Engineer: The target is Cu-Zn superoxide dismutase from the FCB group.

Target sequence: MKYIYLIVLSMALLMACAEQQTQHEEMAYEGVTIEKAVAVIHPTDGNSASGVVTFTQTDDGVRIQATVSGLDAESLHGFHIHEFGDCRASDATSAGGHYDPTDMPHGAPVDEERHMGDLGNLPSNEDGVAELDYVDHKVELSGRYSVLGLAVIVHEQRDDLVTQPVGDAGARIGCGIIGTANPDY

Starting minibinder: MSAKFMVEVFKTLKKGFDTEGNVDYLKYYLKEFKRVLKKADDDDPYKEELKEAYEELKKEIEKLEKELAEQ

A model of the two together, with the target as the first chain:
């Protein structure tokens, strides 16, 4: 009788801890709904890439709009979300690798199998200014896989969209952290 | 952007055509190709190649839209 109560109490405590941990994880992802985010791109050491990337929640996905200047003229530049919002390193290596919470291979934005952070390339014009404006179907602003607080990286070279693990995009020439945007700005 | 550069952009995009996915990414580039085509001089040596790239990209988008509608 006495030992049965101890076993039942121990099992109840274990079940309560498991239930509480499950509820904690759900609460951590249920919080804020993010409608708009922004990353201000700053150049890494020895580079001049700078600009703004906005992320806007839509019914069909996240609209990604980028304007980046200080690039080589008429060139492609790899454009990715990295796993840490950490631009402290002079070469932005502190941002880590491509954001890949679902363990996928490197790919193009059009690919079903891609890193969640695989945003393809920024195409620069004759003045070294690149623009991109499309709705992405994998990037998320809210929930477990939210990109809020991660880094956007602009690369020196073209992402070839196929080579593993990073598309041979080369050095990181611009870095910016994704924060909540002022909706009235 | 020059017609020459946009032909090189197309060659990069084409490497990713073997999958089904985000047609809106390709639609953004289709608009850019059309804009550059409209602006290109008639004697630009890359204009015909860019026109062919535009038509191929347009066909890929139409293919993907049809496949998405069937899902």
């Amino acid at each position: 009788m006495k030992y049965i109560y101890l076993i039942v109490l121990s099992m109840a405590l274990l079940m309560a801890c498991a239930e509480q941990q499950t509820q904690h994880e759900e609460m951590a992802y249920e919080g804020v709904t993010i409608e708009k985010a922004v990353a201000v791109i700053h150049p890494t050491d020895g580079n001049s890439a700078s600009g703004v990337v906005t992320f806007t929640q839509t019914d069909d996905g996240v609209r990604i709009q980028a304007t980046v200047s200080g690039l080589d003229a008429e060139s492609l530049h790899g454009f990715h979300i990295h796993e840490f919002g950490d631009c402290r390193a002079s070469d932005a290596t502190s941002a880590g690798g491509h954001y890949d919470p679902t363990d996928m291979p490197h790919g193009a934005p059009v690919d079903e199998e891609r890193h969640m952070g695989d945003l393809g390339n920024l195409p620069s014009n004759e003045d070294g200014v690149a623009e991109l404006d499309y709705v992405d179907h994998k990037v998320e602003l809210s929930g477990r896989y939210s990109v809020l607080g991660l880094a956007v990286i602009v690369h020196e070279q073209r992402d070839d969209l196929v080579t593993q693990p990073v598309g041979d995009a080369g050095a990181r020439i611009g870095c910016g952290i994704i924060g909540t945007a002022n909706p009235d700005y | 952007m020059s017609a020459k550069f946009m032909v090189e952009v197309f060659k990069t995009l084409k490497k990713g055509f073997d999958t089904e996915g985000n047609v809106d990414y390709l639609k953004y580039y289709l608009k850019e190709f059309k804009r550059v085509l409209k602006k290109a001089d008639d004697d630009d040596p890359y204009k015909e190649e860019l026109k062919e790239a535009y038509e191929e990209l347009k066909k890929e988008i139409e293919k993907l839209e049809k496949e998405l509608a069937e899902q």

Analyst: All structures and binding changes here are computed predictions, not laboratory measurements.

Engineer: Binder loop residue Thr19 touches and hydrogen-bonds to target Asp111. What does T19G do to the interaction?

Analyst: It is predicted to tighten it, and this design becomes the template for further swaps. Gly19 has no lasting target contact, so the benefit may come from a loop that bends more easily.

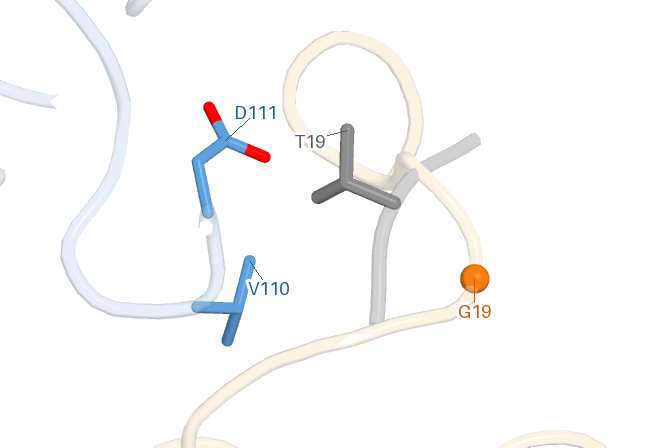
T19G, with the old side chain gray, the new residue orange, and target Val110 and Asp111 blue. These views use one predicted model apiece and draw its polar contacts as dashes; the text counts only contacts that most of the models share.

Engineer: Loop residue Glu20 sits near the target's like-charged Glu112, while Tyr25 in helix 2 rests on target Pro109, Val110 and Tyr134. Is E20D with Y25E worth it?

Analyst: Probably not; binding is predicted to fall, so the template stays. The binder docks differently, with Asp20 grazing target Arg158 and Glu25 salt-bridging that arginine and touching target Asp160. Putting charge on a hydrophobic patch may be responsible, but neither swap is isolated.

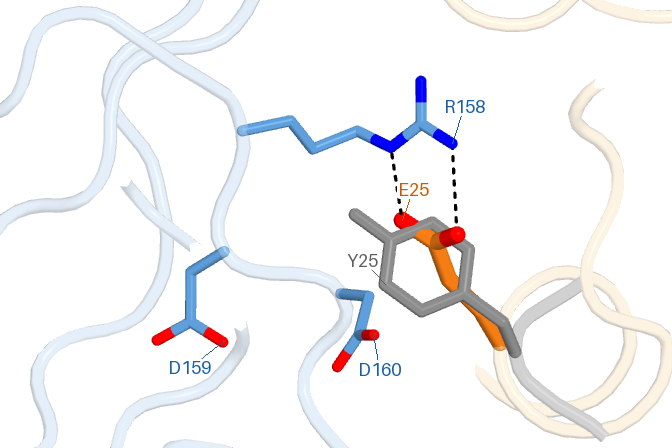
Y25E near target Arg158, Asp159 and Asp160, with the old binder overlaid on the new pose.

Engineer: Phe5 in helix 1 nestles against target Glu74, Ser75, Leu76 and Pro123. Gain, loss or no change from F5W?

Analyst: A large predicted loss. The binder can no longer be placed reliably, so its new contacts are unknown. The indole may be too bulky for this site.

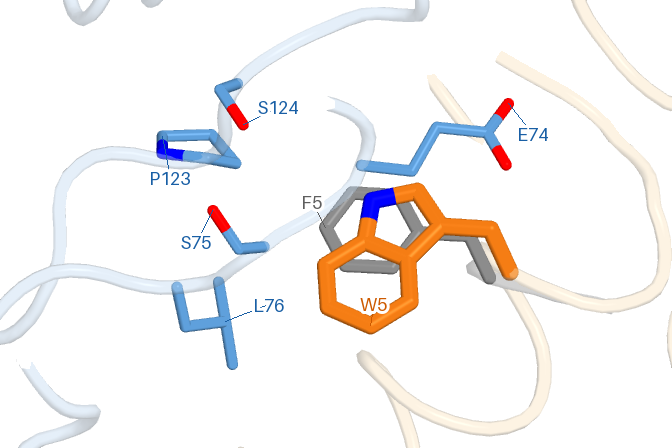
F5W with target Glu74, Ser75, Leu76 and Pro123.

Engineer: Is F5H, at that same site, deleterious to binding?

Analyst: Yes, severely so in the prediction, and Phe5 stays. Again no trustworthy binding arrangement emerges. Histidine is smaller and more polar, so the two results suggest that both phenylalanine's size and its hydrophobicity matter.

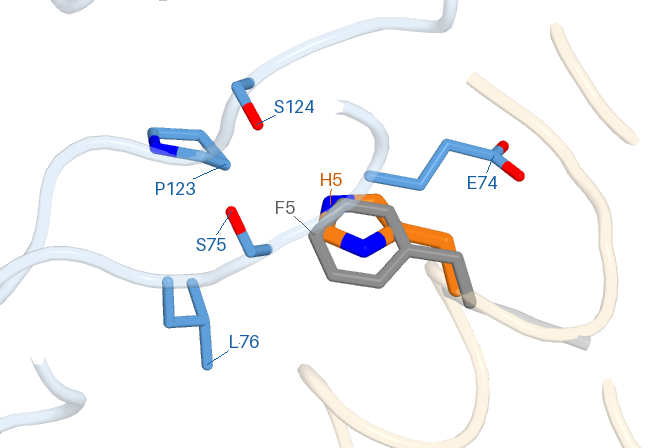
F5H overlaid on the earlier pose, with target Glu74, Ser75, Leu76 and Pro123.

Engineer: Thr12 in helix 1 touches target Leu76 and Leu161. Would you expect T12L to destabilise the complex?

Analyst: No, I expect it to stabilise the complex, and it joins the template. Leu12 lies against target Asp160 and Leu161, plausibly giving the latter a better hydrophobic partner. Meanwhile, binder Asn22 trades its backbone hydrogen bond with target Val110 for packing.

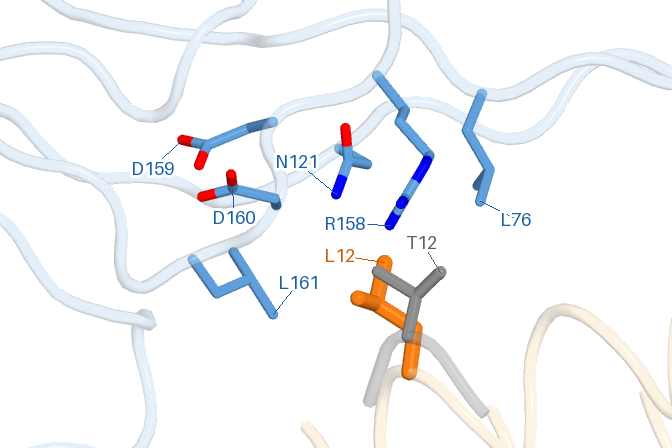
T12L with target Leu76, Asp160 and Leu161.

Engineer: The binder's Met1 contacts target Pro123 and Asn125, and its backbone hydrogen-bonds to Glu126. Is M1R favourable?

Analyst: No, it is predicted to be unfavourable. Arg1 retains those contacts and adds hydrogen bonds to the target backbone at Pro123 and Glu131, so the contacts don't explain the decline. Met1 stays.

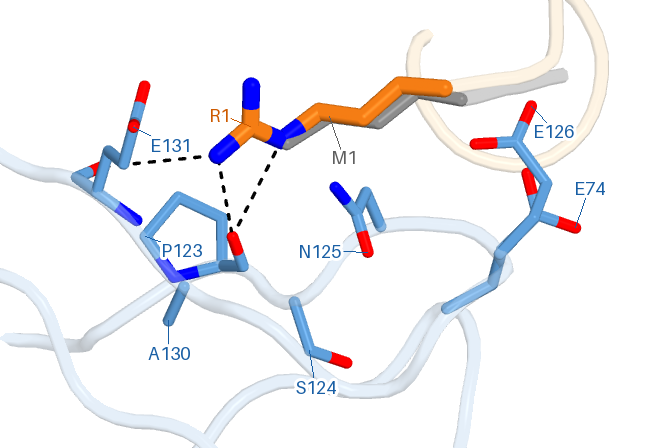
M1R with target Pro123, Asn125, Glu126 and Glu131.

Engineer: Binder loop residue Asn22 touches target Val110, Tyr134 and His137 and hydrogen-bonds to the Val135 backbone. Say what N22M does to the interaction.

Analyst: It greatly loosens the modelled interaction and is dropped. Met22 touches only target Pro109 and Val110. Its side chain cannot donate the hydrogen bond, which probably contributes.

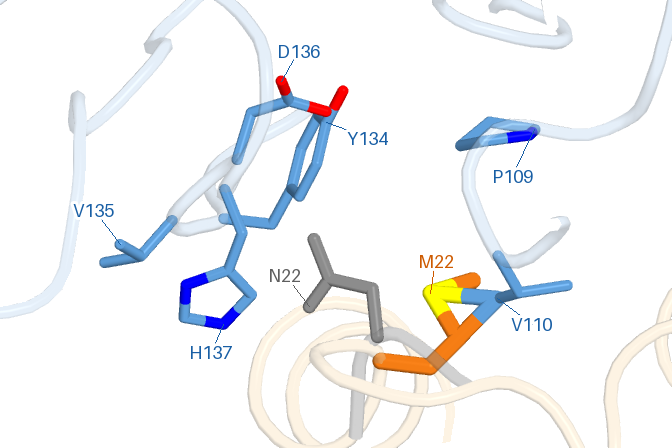
N22M with target Pro109, Val110, Tyr134, Val135 and His137.

Engineer: I'm thinking about Y25L, replacing the ring on target Pro109, Val110 and Tyr134. Worth it?

Analyst: Probably not; predicted binding falls sharply. Leu25 reaches Pro109 and Tyr134 but loses Val110, suggesting that this patch needs a broad ring as well as hydrophobicity. Tyr25 stays.

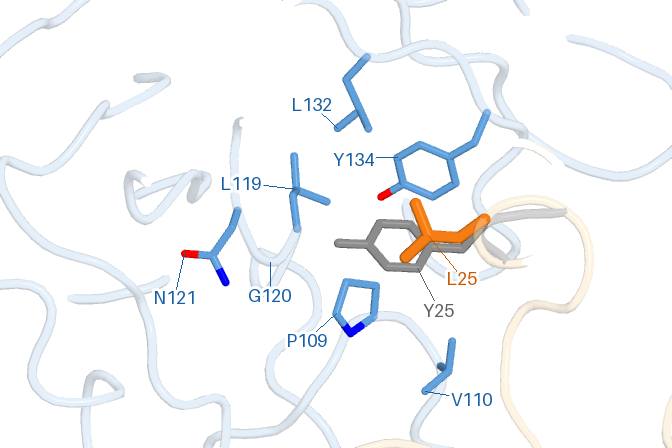
Y25L with target Pro109, Val110 and Tyr134.

Engineer: Tyr28 in helix 2 lies on target Leu132 and Asp133 and hydrogen-bonds to the Glu131 backbone. Gain, loss or no change from Y28I?

Analyst: A large computed loss, so the template stands. Ile28 touches target Leu132 and Tyr134 instead, and other contacts shift, with binder Phe5 losing target Pro123. A branched side chain may fit this strand less well than a flat ring.

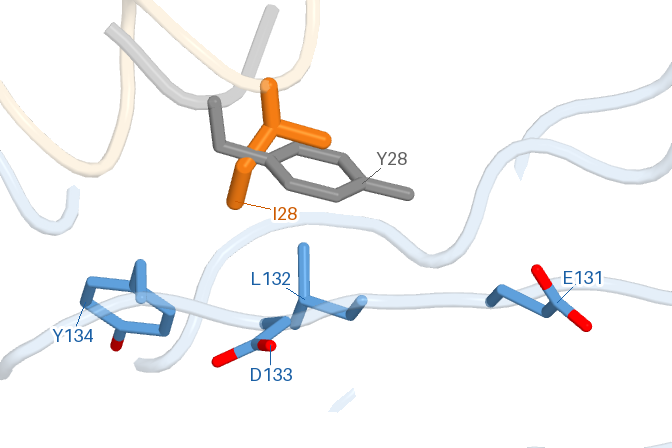
Y28I with target Glu131, Leu132, Asp133 and Tyr134.

Engineer: Gly21 in the binder loop shares a backbone hydrogen bond with target Val110. Is G21L deleterious?

Analyst: Yes, it is predicted to be highly deleterious and is not kept. The bond survives, so contacts offer no explanation. The loop may need backbone angles that suit glycine.

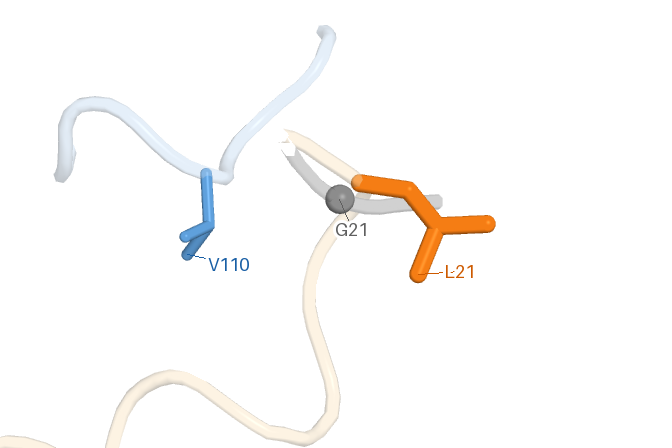
G21L with target Val110.

Engineer: Loop residue Asp18 has no persistent target contact, while Asp24 in helix 2 touches target Val135 and hydrogen-bonds to His137. Would D18K with D24S destabilise the complex?

Analyst: No, the predicted complex is more stable, and both enter the template. Lys18 salt-bridges target Asp111, and Ser24 touches target Val135 and hydrogen-bonds to its backbone, although binder Gly21 loses its backbone bond. Shedding negative charge near an acidic surface may help, but neither swap can be credited alone.

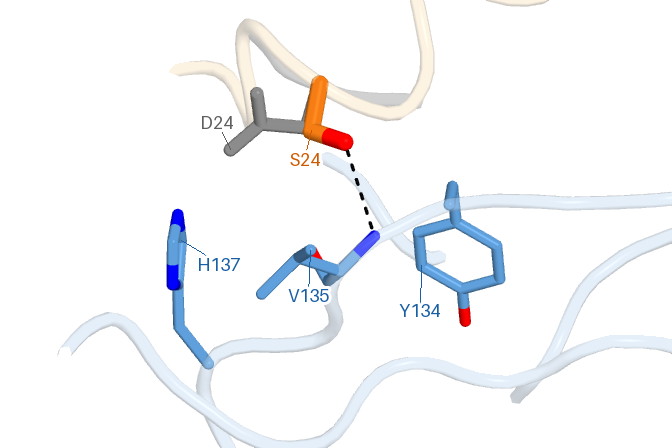
D24S with target Tyr134, Val135 and His137.

Engineer: Leu68 in binder helix 3 makes no sustained contact with the target. Is L68K favourable?

Analyst: It is predicted to be about neutral, so the template is unchanged. Lys68 doesn't engage the target either, presumably because it lies too far away.

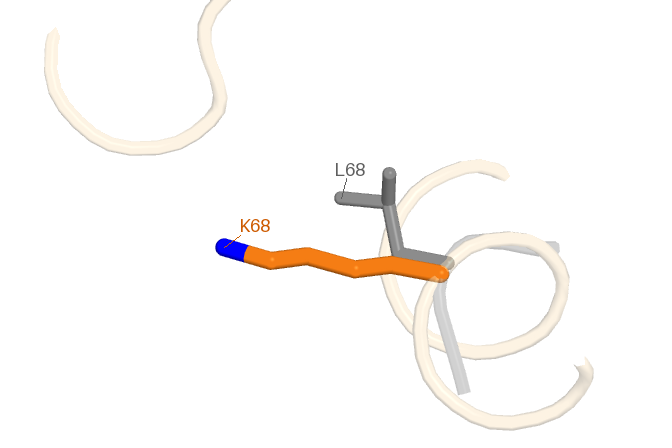
L68K, with no target residue close enough to draw.

Engineer: Back to binder Tyr28, on the target strand from Glu131 to Asp133. What does Y28F do to the interaction?

Analyst: It tightens the modelled interaction and is carried forward. Phe28 rests against target Glu131, Leu132 and Asp133 without the hydrogen bond, while binder Tyr29 loses touch with Leu132. Alongside Y28I, this suggests that the ring matters and the hydroxyl is dispensable.

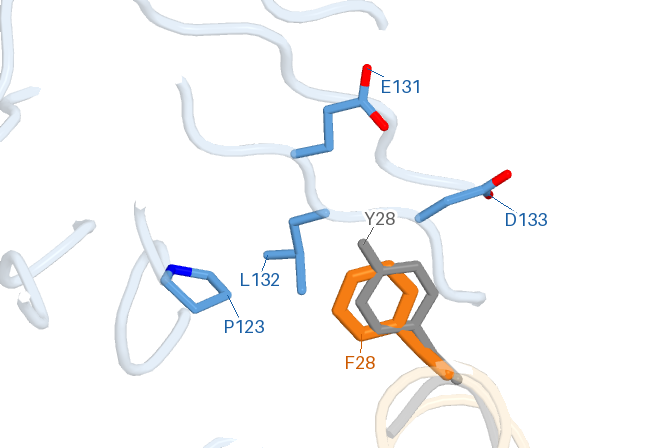
Y28F with target Glu131, Leu132 and Asp133.

Engineer: Ser2, near the binder's N-terminus, hydrogen-bonds to target Glu74 through backbone and side chain, and binder Tyr25 still covers target Pro109, Val110 and Tyr134. Is S2H with Y25M worth it?

Analyst: Probably not; binding is expected to weaken, and neither is kept. His2 preserves those bonds and adds packing against target Glu74 and Glu126. Met25 exchanges target Val110 for Leu132. A cost from losing the ring would fit Y25L, though this design cannot separate the swaps.

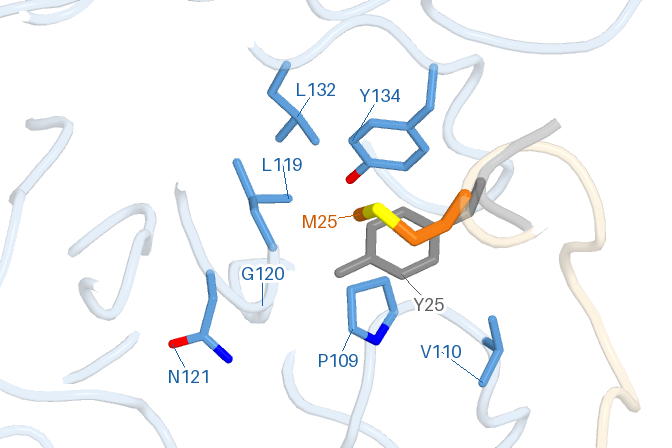
Y25M with target Pro109, Val110, Leu132 and Tyr134.

Engineer: Lys11 in helix 1 has no regular target partner, while binder Asn22 touches target Val110 and His137 and bonds to the Val135 backbone. Gain, loss or no change from K11E with N22S?

Analyst: A predicted loss, so the template stays. Glu11 also lacks a partner. Ser22 keeps the bond but touches target Tyr134 instead of Val110 and His137. Elsewhere, binder Gly21 and Tyr25 gain contacts, while Phe5 loses target Pro123. Serine's shorter reach or the added negative charge could be responsible.

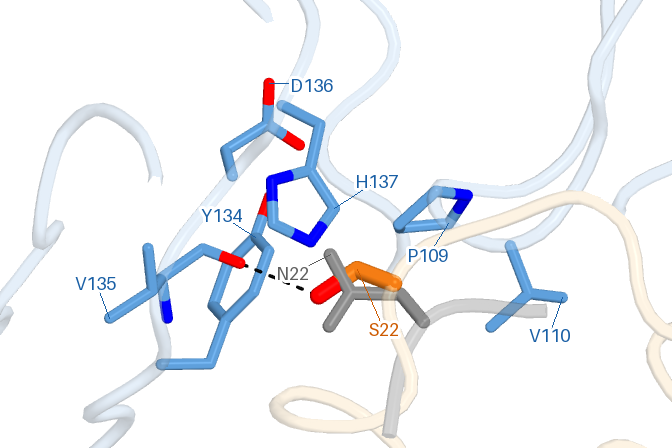
N22S with target Val110, Tyr134, Val135 and His137.

Engineer: Which design is best overall?

Analyst: The one carrying T12L, D18K, T19G, D24S and Y28F. It is predicted to bind far better than the start, with a confidently modelled interface.

Final sequence: MSAKFMVEVFKLLKKGFKGEGNVSYLKFYLKEFKRVLKKADDDDPYKEELKEAYEELKKEIEKLEKELAEQ

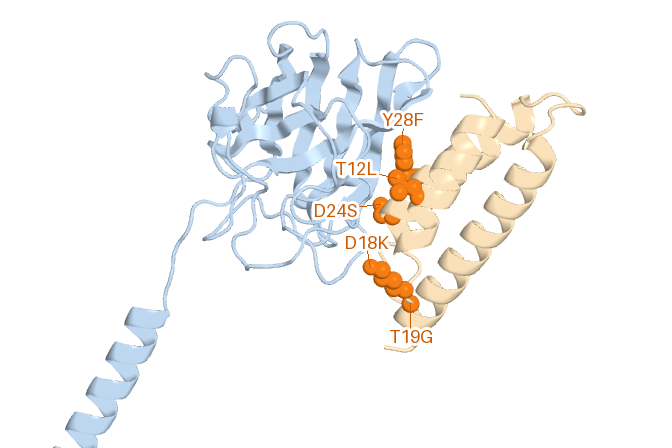
The final complex, with the target pale blue, the binder pale orange and the changed side chains as orange spheres.

Engineer: What does this target want from a binder?

Analyst: The predictions favour aromatic rings on the binder: Phe5 between target Leu76 and Pro123, Tyr25 across target Pro109, Val110 and Tyr134, and Phe28 along target Glu131 to Asp133. They also favour Leu12 beside target Leu161, glycines at loop positions 19 and 21, and Asn22 reaching the target's Val135 backbone. Lys18 and Ser24, facing target Asp111 and Val135, are favoured as a pair.

They argue against non-aromatic replacements at binder positions 25 and 28, tryptophan or histidine at 5, arginine at 1, and bulky hydrophobic residues at 21 or 22. Extra hydrogen bonds alone do not ensure better predicted binding.